# Design review: a minibinder against the flagellar export chaperone FliS

The starting design was a 69-residue minibinder that laid three helices across FliS from Eubacteriales.

Target sequence: MSGNPYQKYKEEAVMTMTPGEMLLLLYDELLKRLTLAELHLNKENFNEFEKQVTRSEEIVRYLKETLDFQYPISRELYQMYDFFLVELSRAHASRKKELLQEVRRLAQELREAFGEAEKKVSE

Starting design: QSSSSGSLHSSPADFMRQAMSPKVISLMAEFIEKRPGSDKGRRSLRKELRKIVRDNAASGDKDDQLLLQ

Computed backbone of the complex, before any changes:
């Protein structure tokens, strides 16, 4: 572990984030991992590609498994996250970057929608 | 999992066309405001994010170099 004091500071900053900020951070991490997966695939770094896809799947699985179905939008999000997991599994097996790009595009749109929603919560 | 009856064949695109609508944004705002809905859920989310930050510190320089290239 790096022991970097600025990394410890970043961990502590999570403790003061709002629920919306935390959700957006998860989406930003997912998008980063999807980008890295494609870049490693382009360079034929298949071991790193698989690690990034697995990290992406872990984030999506967390999002899906923590949905609270008392909220109307949760059913729609569940179907979207389930679609992401199916496509990421296919990308892992086939190494087709188009599947990563599709998931990344949709995740980016969700991130933007949640960003707009976070503005409304802060009103 | 994905065995549901055909809701996935156009659902991602159909949902995303609606995602920026005022109605969907309002539903998402309600979801954000109350998620996680319990102290345990909030602690679980913060724990997951701290793990992500910690893991990024362990590999961050290599990732950053690739993202810049």
């Amino acid at each position: 572990m790096s022991g970097n004091p600025y990394q410890k500071y970043k961990e502590e900053a999570v403790m003061t984030m709002t629920p919306g900020e935390m959700l957006l951070l998860l989406y930003d991490e997912l998008l980063k991992r999807l980008t890295l997966a494609e870049l490693h695939l382009n360079k034929e770094n298949f071991n790193e590609f698989e690690k990034q896809v697995t990290r992406s799947e872990e984030i999506v699985r967390y999002l899906k498994e923590t949905l609270d179905f008392q909220y109307p939008i949760s059913r729609e999000l569940y179907q979207m996250y389930d679609f992401f997991l199916v496509e990421l599994s296919r990308a892992h097996a086939s190494r087709k970057k188009e599947l990563l790009q599709e998931v990344r595009r949709l995740a980016q749109e969700l991130r933007e929608a949640f960003g707009e929603a976070e503005k409304k919560v802060s009103e | 999992q994905s065995s549901s009856s055909g809701s996935l064949h156009s659902s991602p695109a159909d949902f995303m066309r609606q995602a920026m609508s005022p109605k969907v944004i309002s539903l998402m705002a309600e979801f954000i405001e109350k998620r996680p809905g319990s102290d345990k859920g909030r602690r679980s989310l913060r724990k997951e994010l701290r793990k992500i930050v910690r893991d990024n510190a362990a590999s961050g320089d290599k990732d950053d170099q690739l993202l810049l290239q």

The binder's first helix rested near target Met80, Leu106 and Leu110. Its second ran between the target's Tyr71 loop and the helical stretch from Ala113 to Val121, while its third followed a long surface that included target Val14, Met22, Glu29 and Leu36.

All structures and binding outcomes here were computed, not measured. Each candidate made one swap in the current lead, the best design up to that point, and only swaps predicted to improve binding were carried forward.

## The N-terminal contacts and the third helix

The first candidate carried His9→Phe in the binder's N-terminal loop, where histidine had no lasting contact with FliS. Its predicted binding was stronger than that of the starting design. Phenylalanine settled against target Glu76, probably covering the nonpolar stem of that side chain, although binder Pro12 lost touch with target Met80. This candidate became the current lead.

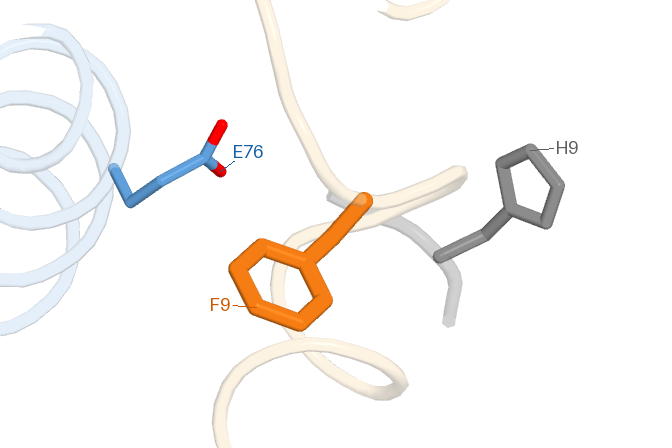
His9→Phe beside target Glu76, with the old side chain in gray, the new one in orange and the target in blue. These views use one predicted model apiece and draw its polar contacts as dashes; the text goes by what most predictions agree on, which may be fewer bonds.

Met16→Trp changed a first-helix residue that lay against target Met80, Leu106, Glu109 and Leu110. Carrying tryptophan, the design was expected to be a weaker binder than the current lead. The ring kept the hydrophobic partners but lost Glu109, which suggests that it fitted this patch less well than a flexible methionine.

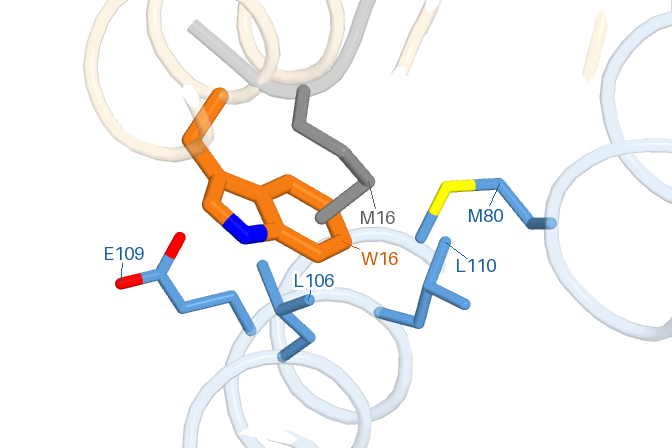
Met16→Trp among target Met80, Leu106, Glu109 and Leu110.

In the third helix, Arg54→Thr replaced an arginine that only grazed target Gln7 and Glu11. All told, the variant was predicted to bind much as before. Threonine formed a hydrogen bond to Glu11, but such a bond at the rim of an interface competes with water and may be worth little.

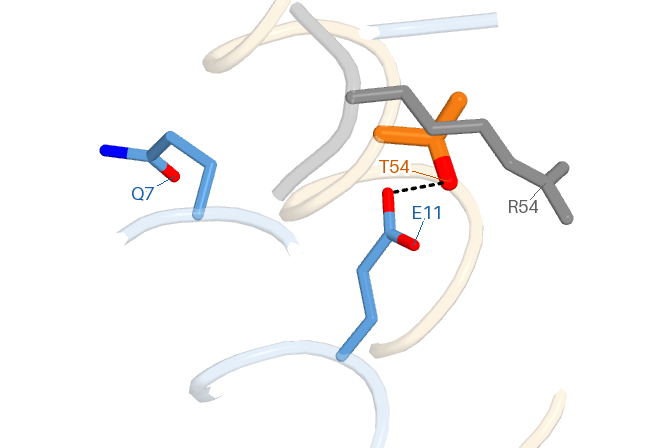
Arg54→Thr near target Gln7 and Glu11.

Leu67→Ile altered the far end of that helix, where leucine rested on target Lys32, Thr35 and Leu36. Modelled binding held. Isoleucine kept only the Leu36 contact, so the reach to Lys32 and Thr35 apparently contributed little.

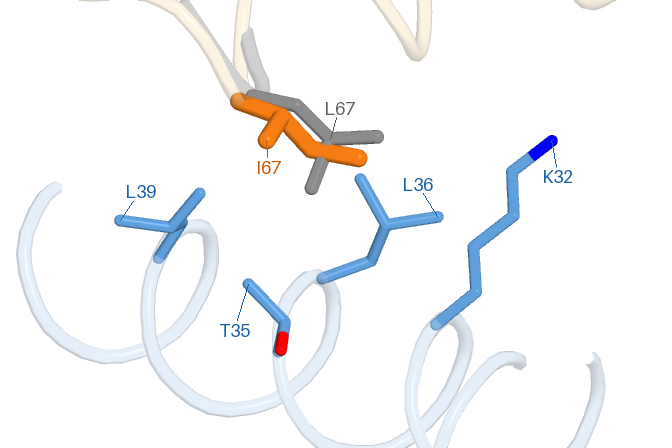
Leu67→Ile with target Lys32, Thr35, Leu36 and Leu39.

Met16→Phe replaced the methionine lying on target Met80, Leu106, Glu109 and Leu110. This variant's computed binding was weaker than the current lead's. Phenylalanine kept all those partners and added target Phe84, while binder Ile25 lost target Lys120. A longer contact list therefore did not mean a better fit. As with tryptophan, a rigid ring may have seated the helix less comfortably than methionine did.

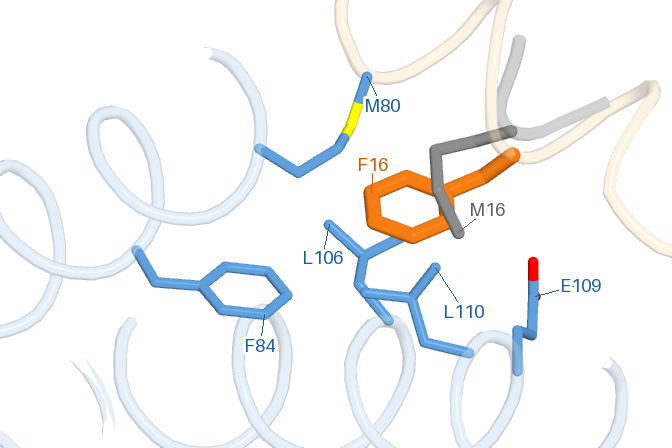
Met16→Phe among target Met80, Phe84, Leu106, Glu109 and Leu110.

Leu8→Ile changed a loop residue that leaned on target Pro72 and made a backbone hydrogen bond to target Glu76. With isoleucine, the design was expected to bind about as well as the current lead. Both interactions survived, consistent with a backbone bond and a hydrophobic contact that either isomer could supply.

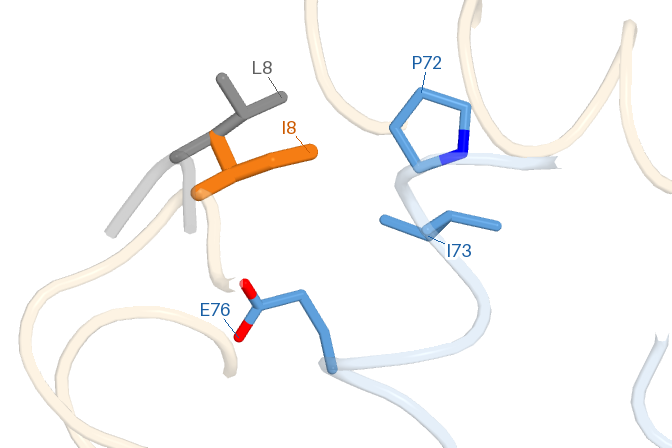
Leu8→Ile near target Pro72, Ile73 and Glu76.

Ile52→Lys placed a positive charge in the third helix, where isoleucine had lain against target Glu29. Overall, the variant was predicted to bind far more weakly. It could not be placed reliably on FliS, so no new contacts could be read. A plausible explanation is that the site needed compact nonpolar packing, and that a neighbouring glutamate could not repay the cost of stripping water from lysine.

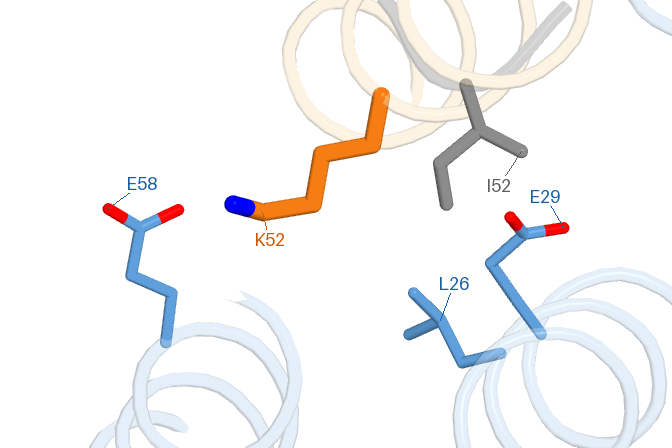
Ile52→Lys with target Leu26, Glu29 and Glu58.

Next door, Lys51→Leu replaced a residue with no persistent target contact. Predicted binding was essentially unchanged. Leucine found no steady partner either, so its hydrophobic surface presumably went unused.

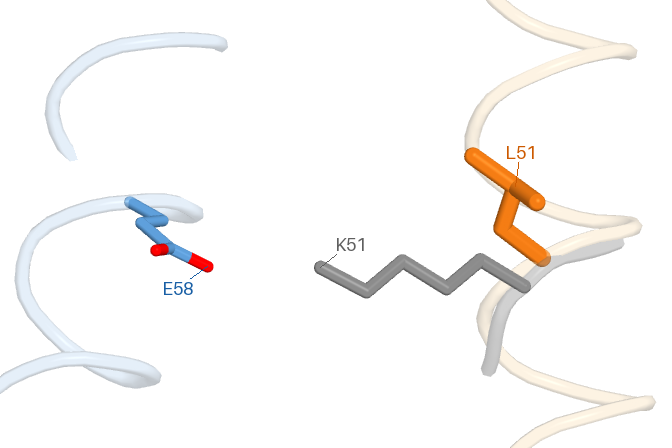
Lys51→Leu near target Glu58.

## The second helix and the polar patch at target Glu29

Ile25→Met changed a second-helix residue nestled against target Ala113, Glu116, Ala117 and Lys120. The candidate's modelled binding was weaker than that of the current lead. Methionine retained only Glu116 and Ala117. Binder Ala29 also lost target Ala117 and binder Met20 lost target Glu112, though binder Leu27 gained target Pro72. The short, branched isoleucine probably suited the surface around the target's alanines better than a long, flexible chain.

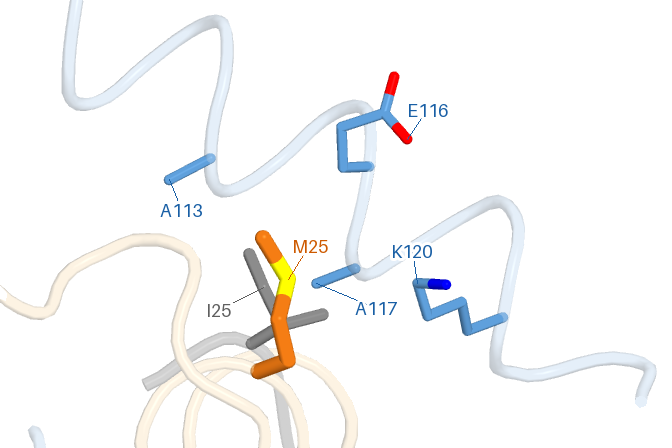
Ile25→Met against target Ala113, Glu116, Ala117 and Lys120.

Asn56→Arg replaced a third-helix asparagine that hydrogen-bonded to target Glu29, Lys32 and Arg33. Carrying arginine, the binder was predicted to be on par with the current lead. The new side chain formed a salt bridge with Glu29 but sat close to the positive Lys32, so attraction and repulsion may have cancelled.

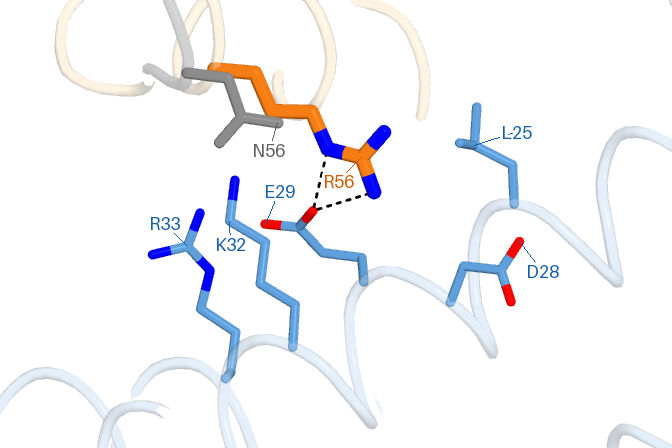
Asn56→Arg with target Leu25, Asp28, Glu29, Lys32 and Arg33.

Back in the second helix, Glu30→Ile changed a residue that just brushed target Tyr71. On balance, the variant was computed to bind no differently. Isoleucine stayed equally marginal to the ring. Polar contacts appeared elsewhere, from binder Ser44 to target Tyr62 and from binder Arg54 to target Glu11, without evident benefit.

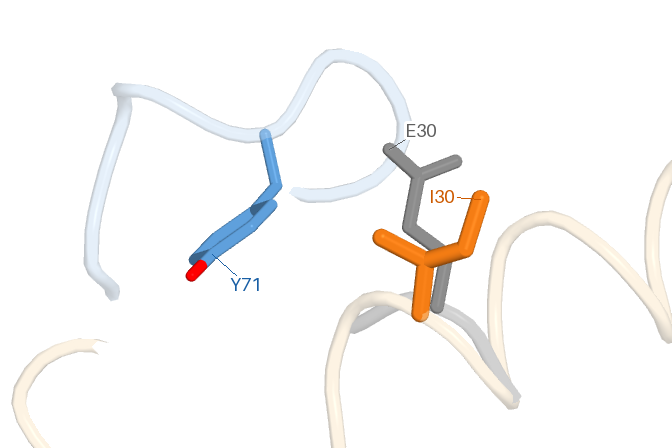
Glu30→Ile beside target Tyr71.

Val24→Leu lengthened a side chain on the same helix that scarcely reached target Ile73. Predicted binding worsened. Leucine now rested against Ile73, while binder Met20 lost target Glu112. The extra bulk may have nudged the neighbouring loop, though the contacts did not establish a cause.

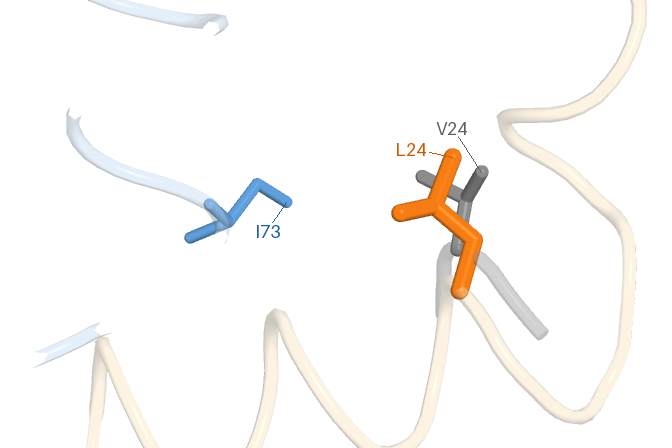
Val24→Leu beside target Ile73.

## Along the target's C-terminal helix

Ala19→Leu fell in the loop between the binder's first and second helices, where alanine made only glancing contact with target Ala113. This variant's predicted binding was stronger than the current lead's. Leucine reached target Glu109, Leu110 and Ala113, probably filling space that alanine had left open. Binder Met20 lost target Glu112 here too, so that loss alone was unlikely to explain the earlier setbacks. The candidate, carrying Phe9 and Leu19, became the current lead.

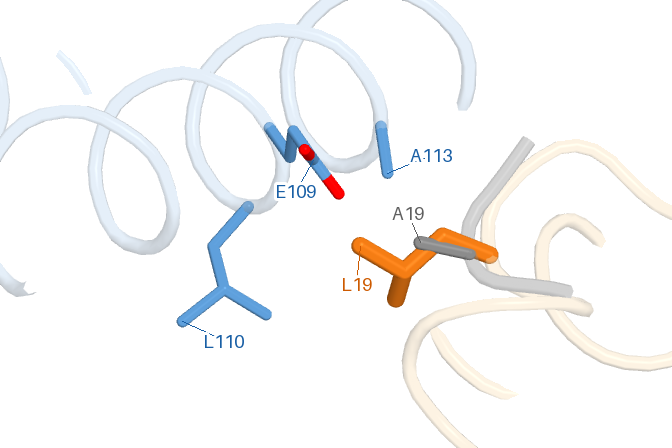
Ala19→Leu with target Glu109, Leu110 and Ala113.

Ser26→Thr added a methyl group to a second-helix residue that skimmed target Lys120. With threonine, the design was expected to be about as strong a binder as the current lead. The new residue had no steady partner on FliS, suggesting that the position lay outside the working interface.

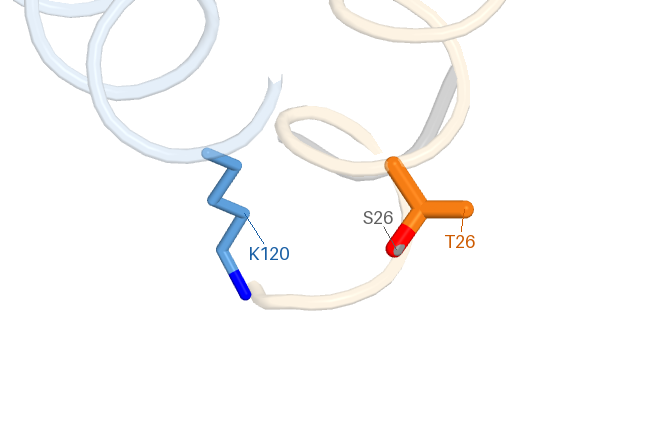
Ser26→Thr near target Lys120.

Leu19→Gly removed the loop side chain lying against target Glu109, Leu110 and Ala113. All told, the variant was predicted to bind far more weakly, and no dependable bound structure emerged. Glycine offers no side chain for packing and probably loosened the loop as well. The order of leucine over alanine, with glycine failing to give a reliable complex, fitted a site that rewarded nonpolar filling.

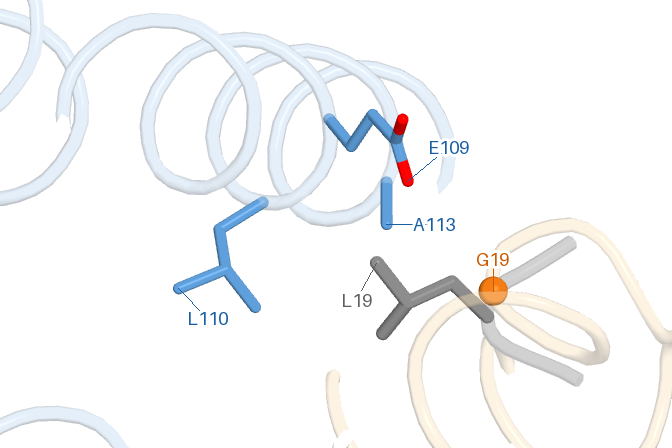
Leu19→Gly with target Glu109, Leu110 and Ala113.

## The C-terminal ends of the second and third helices

Pro36→Leu changed the end of the second helix, where proline touched target Tyr71 in the current lead. Predicted binding improved greatly. Leucine lay instead against target Leu23 and Thr66, and its neighbours rearranged. Binder Met28 gained target Ile73, binder Ile32 gained target Pro19, and binder Phe31 exchanged target Leu77 and Phe114 for Thr66.

Leucine may have helped both by reaching a hydrophobic site and by lifting proline's constraint on the helical backbone, effects that this swap could not separate. The candidate became the current lead.

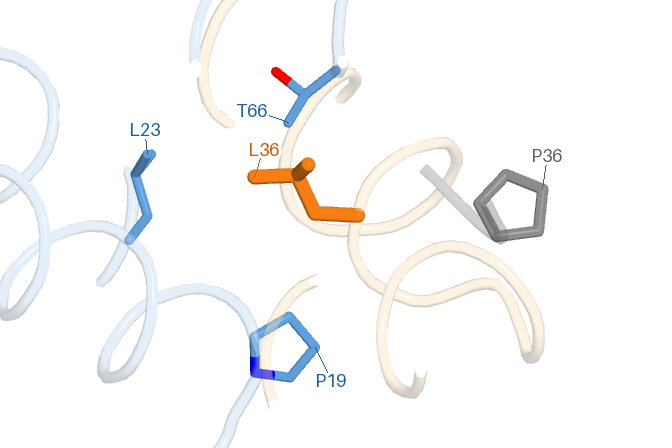
Pro36→Leu with target Pro19, Leu23 and Thr66.

Asp63→Glu lengthened a third-helix residue that formed a salt bridge with target Arg33 and touched target Leu36. Its computed binding was on par with that of the current lead. Glutamate kept those interactions, adding a salt bridge to target Lys32 and a hydrogen bond to target Gln52. The cost of ordering and desolvating a longer charged chain may have offset these gains.

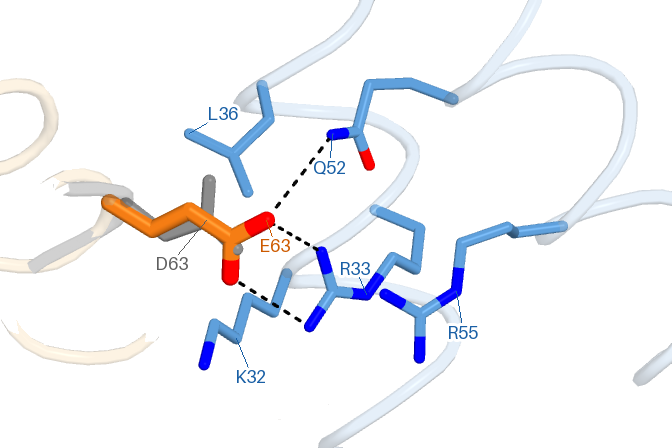
Asp63→Glu with target Lys32, Arg33, Leu36, Gln52 and Arg55.

Ile32→Val trimmed a second-helix residue in contact with target Pro19, Phe114, Ala117, Glu118 and Val121. Carrying valine, the design was predicted to bind about as well as the current lead. Only the Phe114 contact remained, and the contacts did not explain why the others could be lost so cheaply.

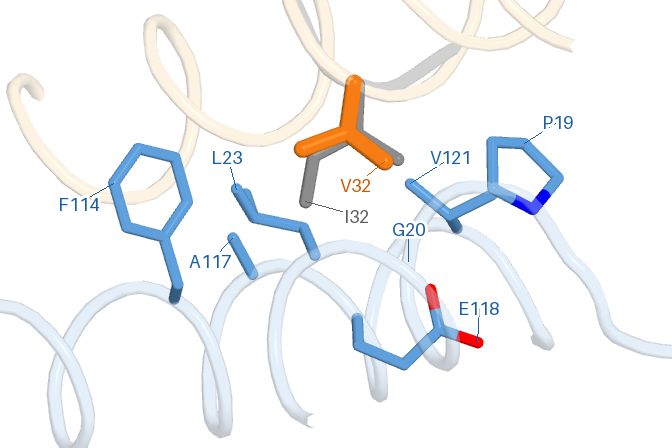
Ile32→Val among target Pro19, Gly20, Leu23, Phe114, Ala117, Glu118 and Val121.

## The interface as a whole

The best design was His9→Phe/Ala19→Leu/Pro36→Leu. It had a confidently modelled interface and was predicted to bind far more strongly than the starting design.

Final sequence: QSSSSGSLFSSPADFMRQLMSPKVISLMAEFIEKRLGSDKGRRSLRKELRKIVRDNAASGDKDDQLLLQ

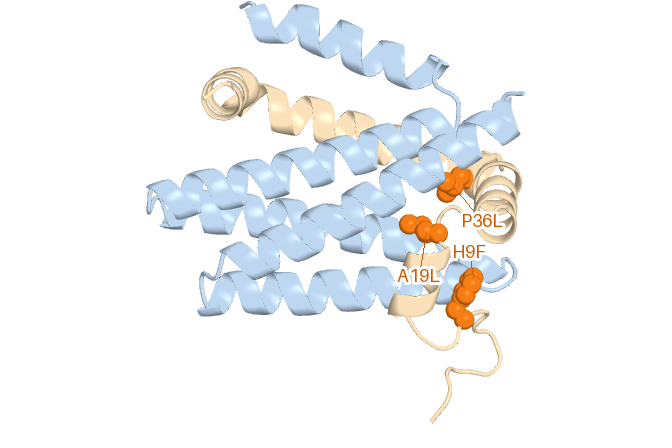
The final complex, with FliS in pale blue, the binder in pale orange and the side chains changed by His9→Phe/Ala19→Leu/Pro36→Leu as orange spheres.

The predictions favored nonpolar side chains matched to particular sites. These were leucine at binder position 36 against target Leu23 and Thr66, leucine at 19 against target Glu109, Leu110 and Ala113, and phenylalanine at 9 against target Glu76. They also favored keeping flexible Met16 and branched Ile25 and Ile52 in the binder. Binder Phe15, Met28, Phe31, Leu45 and Leu49 supplied further hydrophobic packing, but were never varied.

Extra polar contacts from binder positions 54, 56 and 63 brought no predicted gain, nor did hydrophobic residues with little to touch at 30 and 51. Conservative swaps at 8, 26, 32 and 67 were tolerated. The predictions argued against aromatic rings at 16, leucine at 24 and methionine at 25, and most strongly against glycine at 19 and lysine at 52.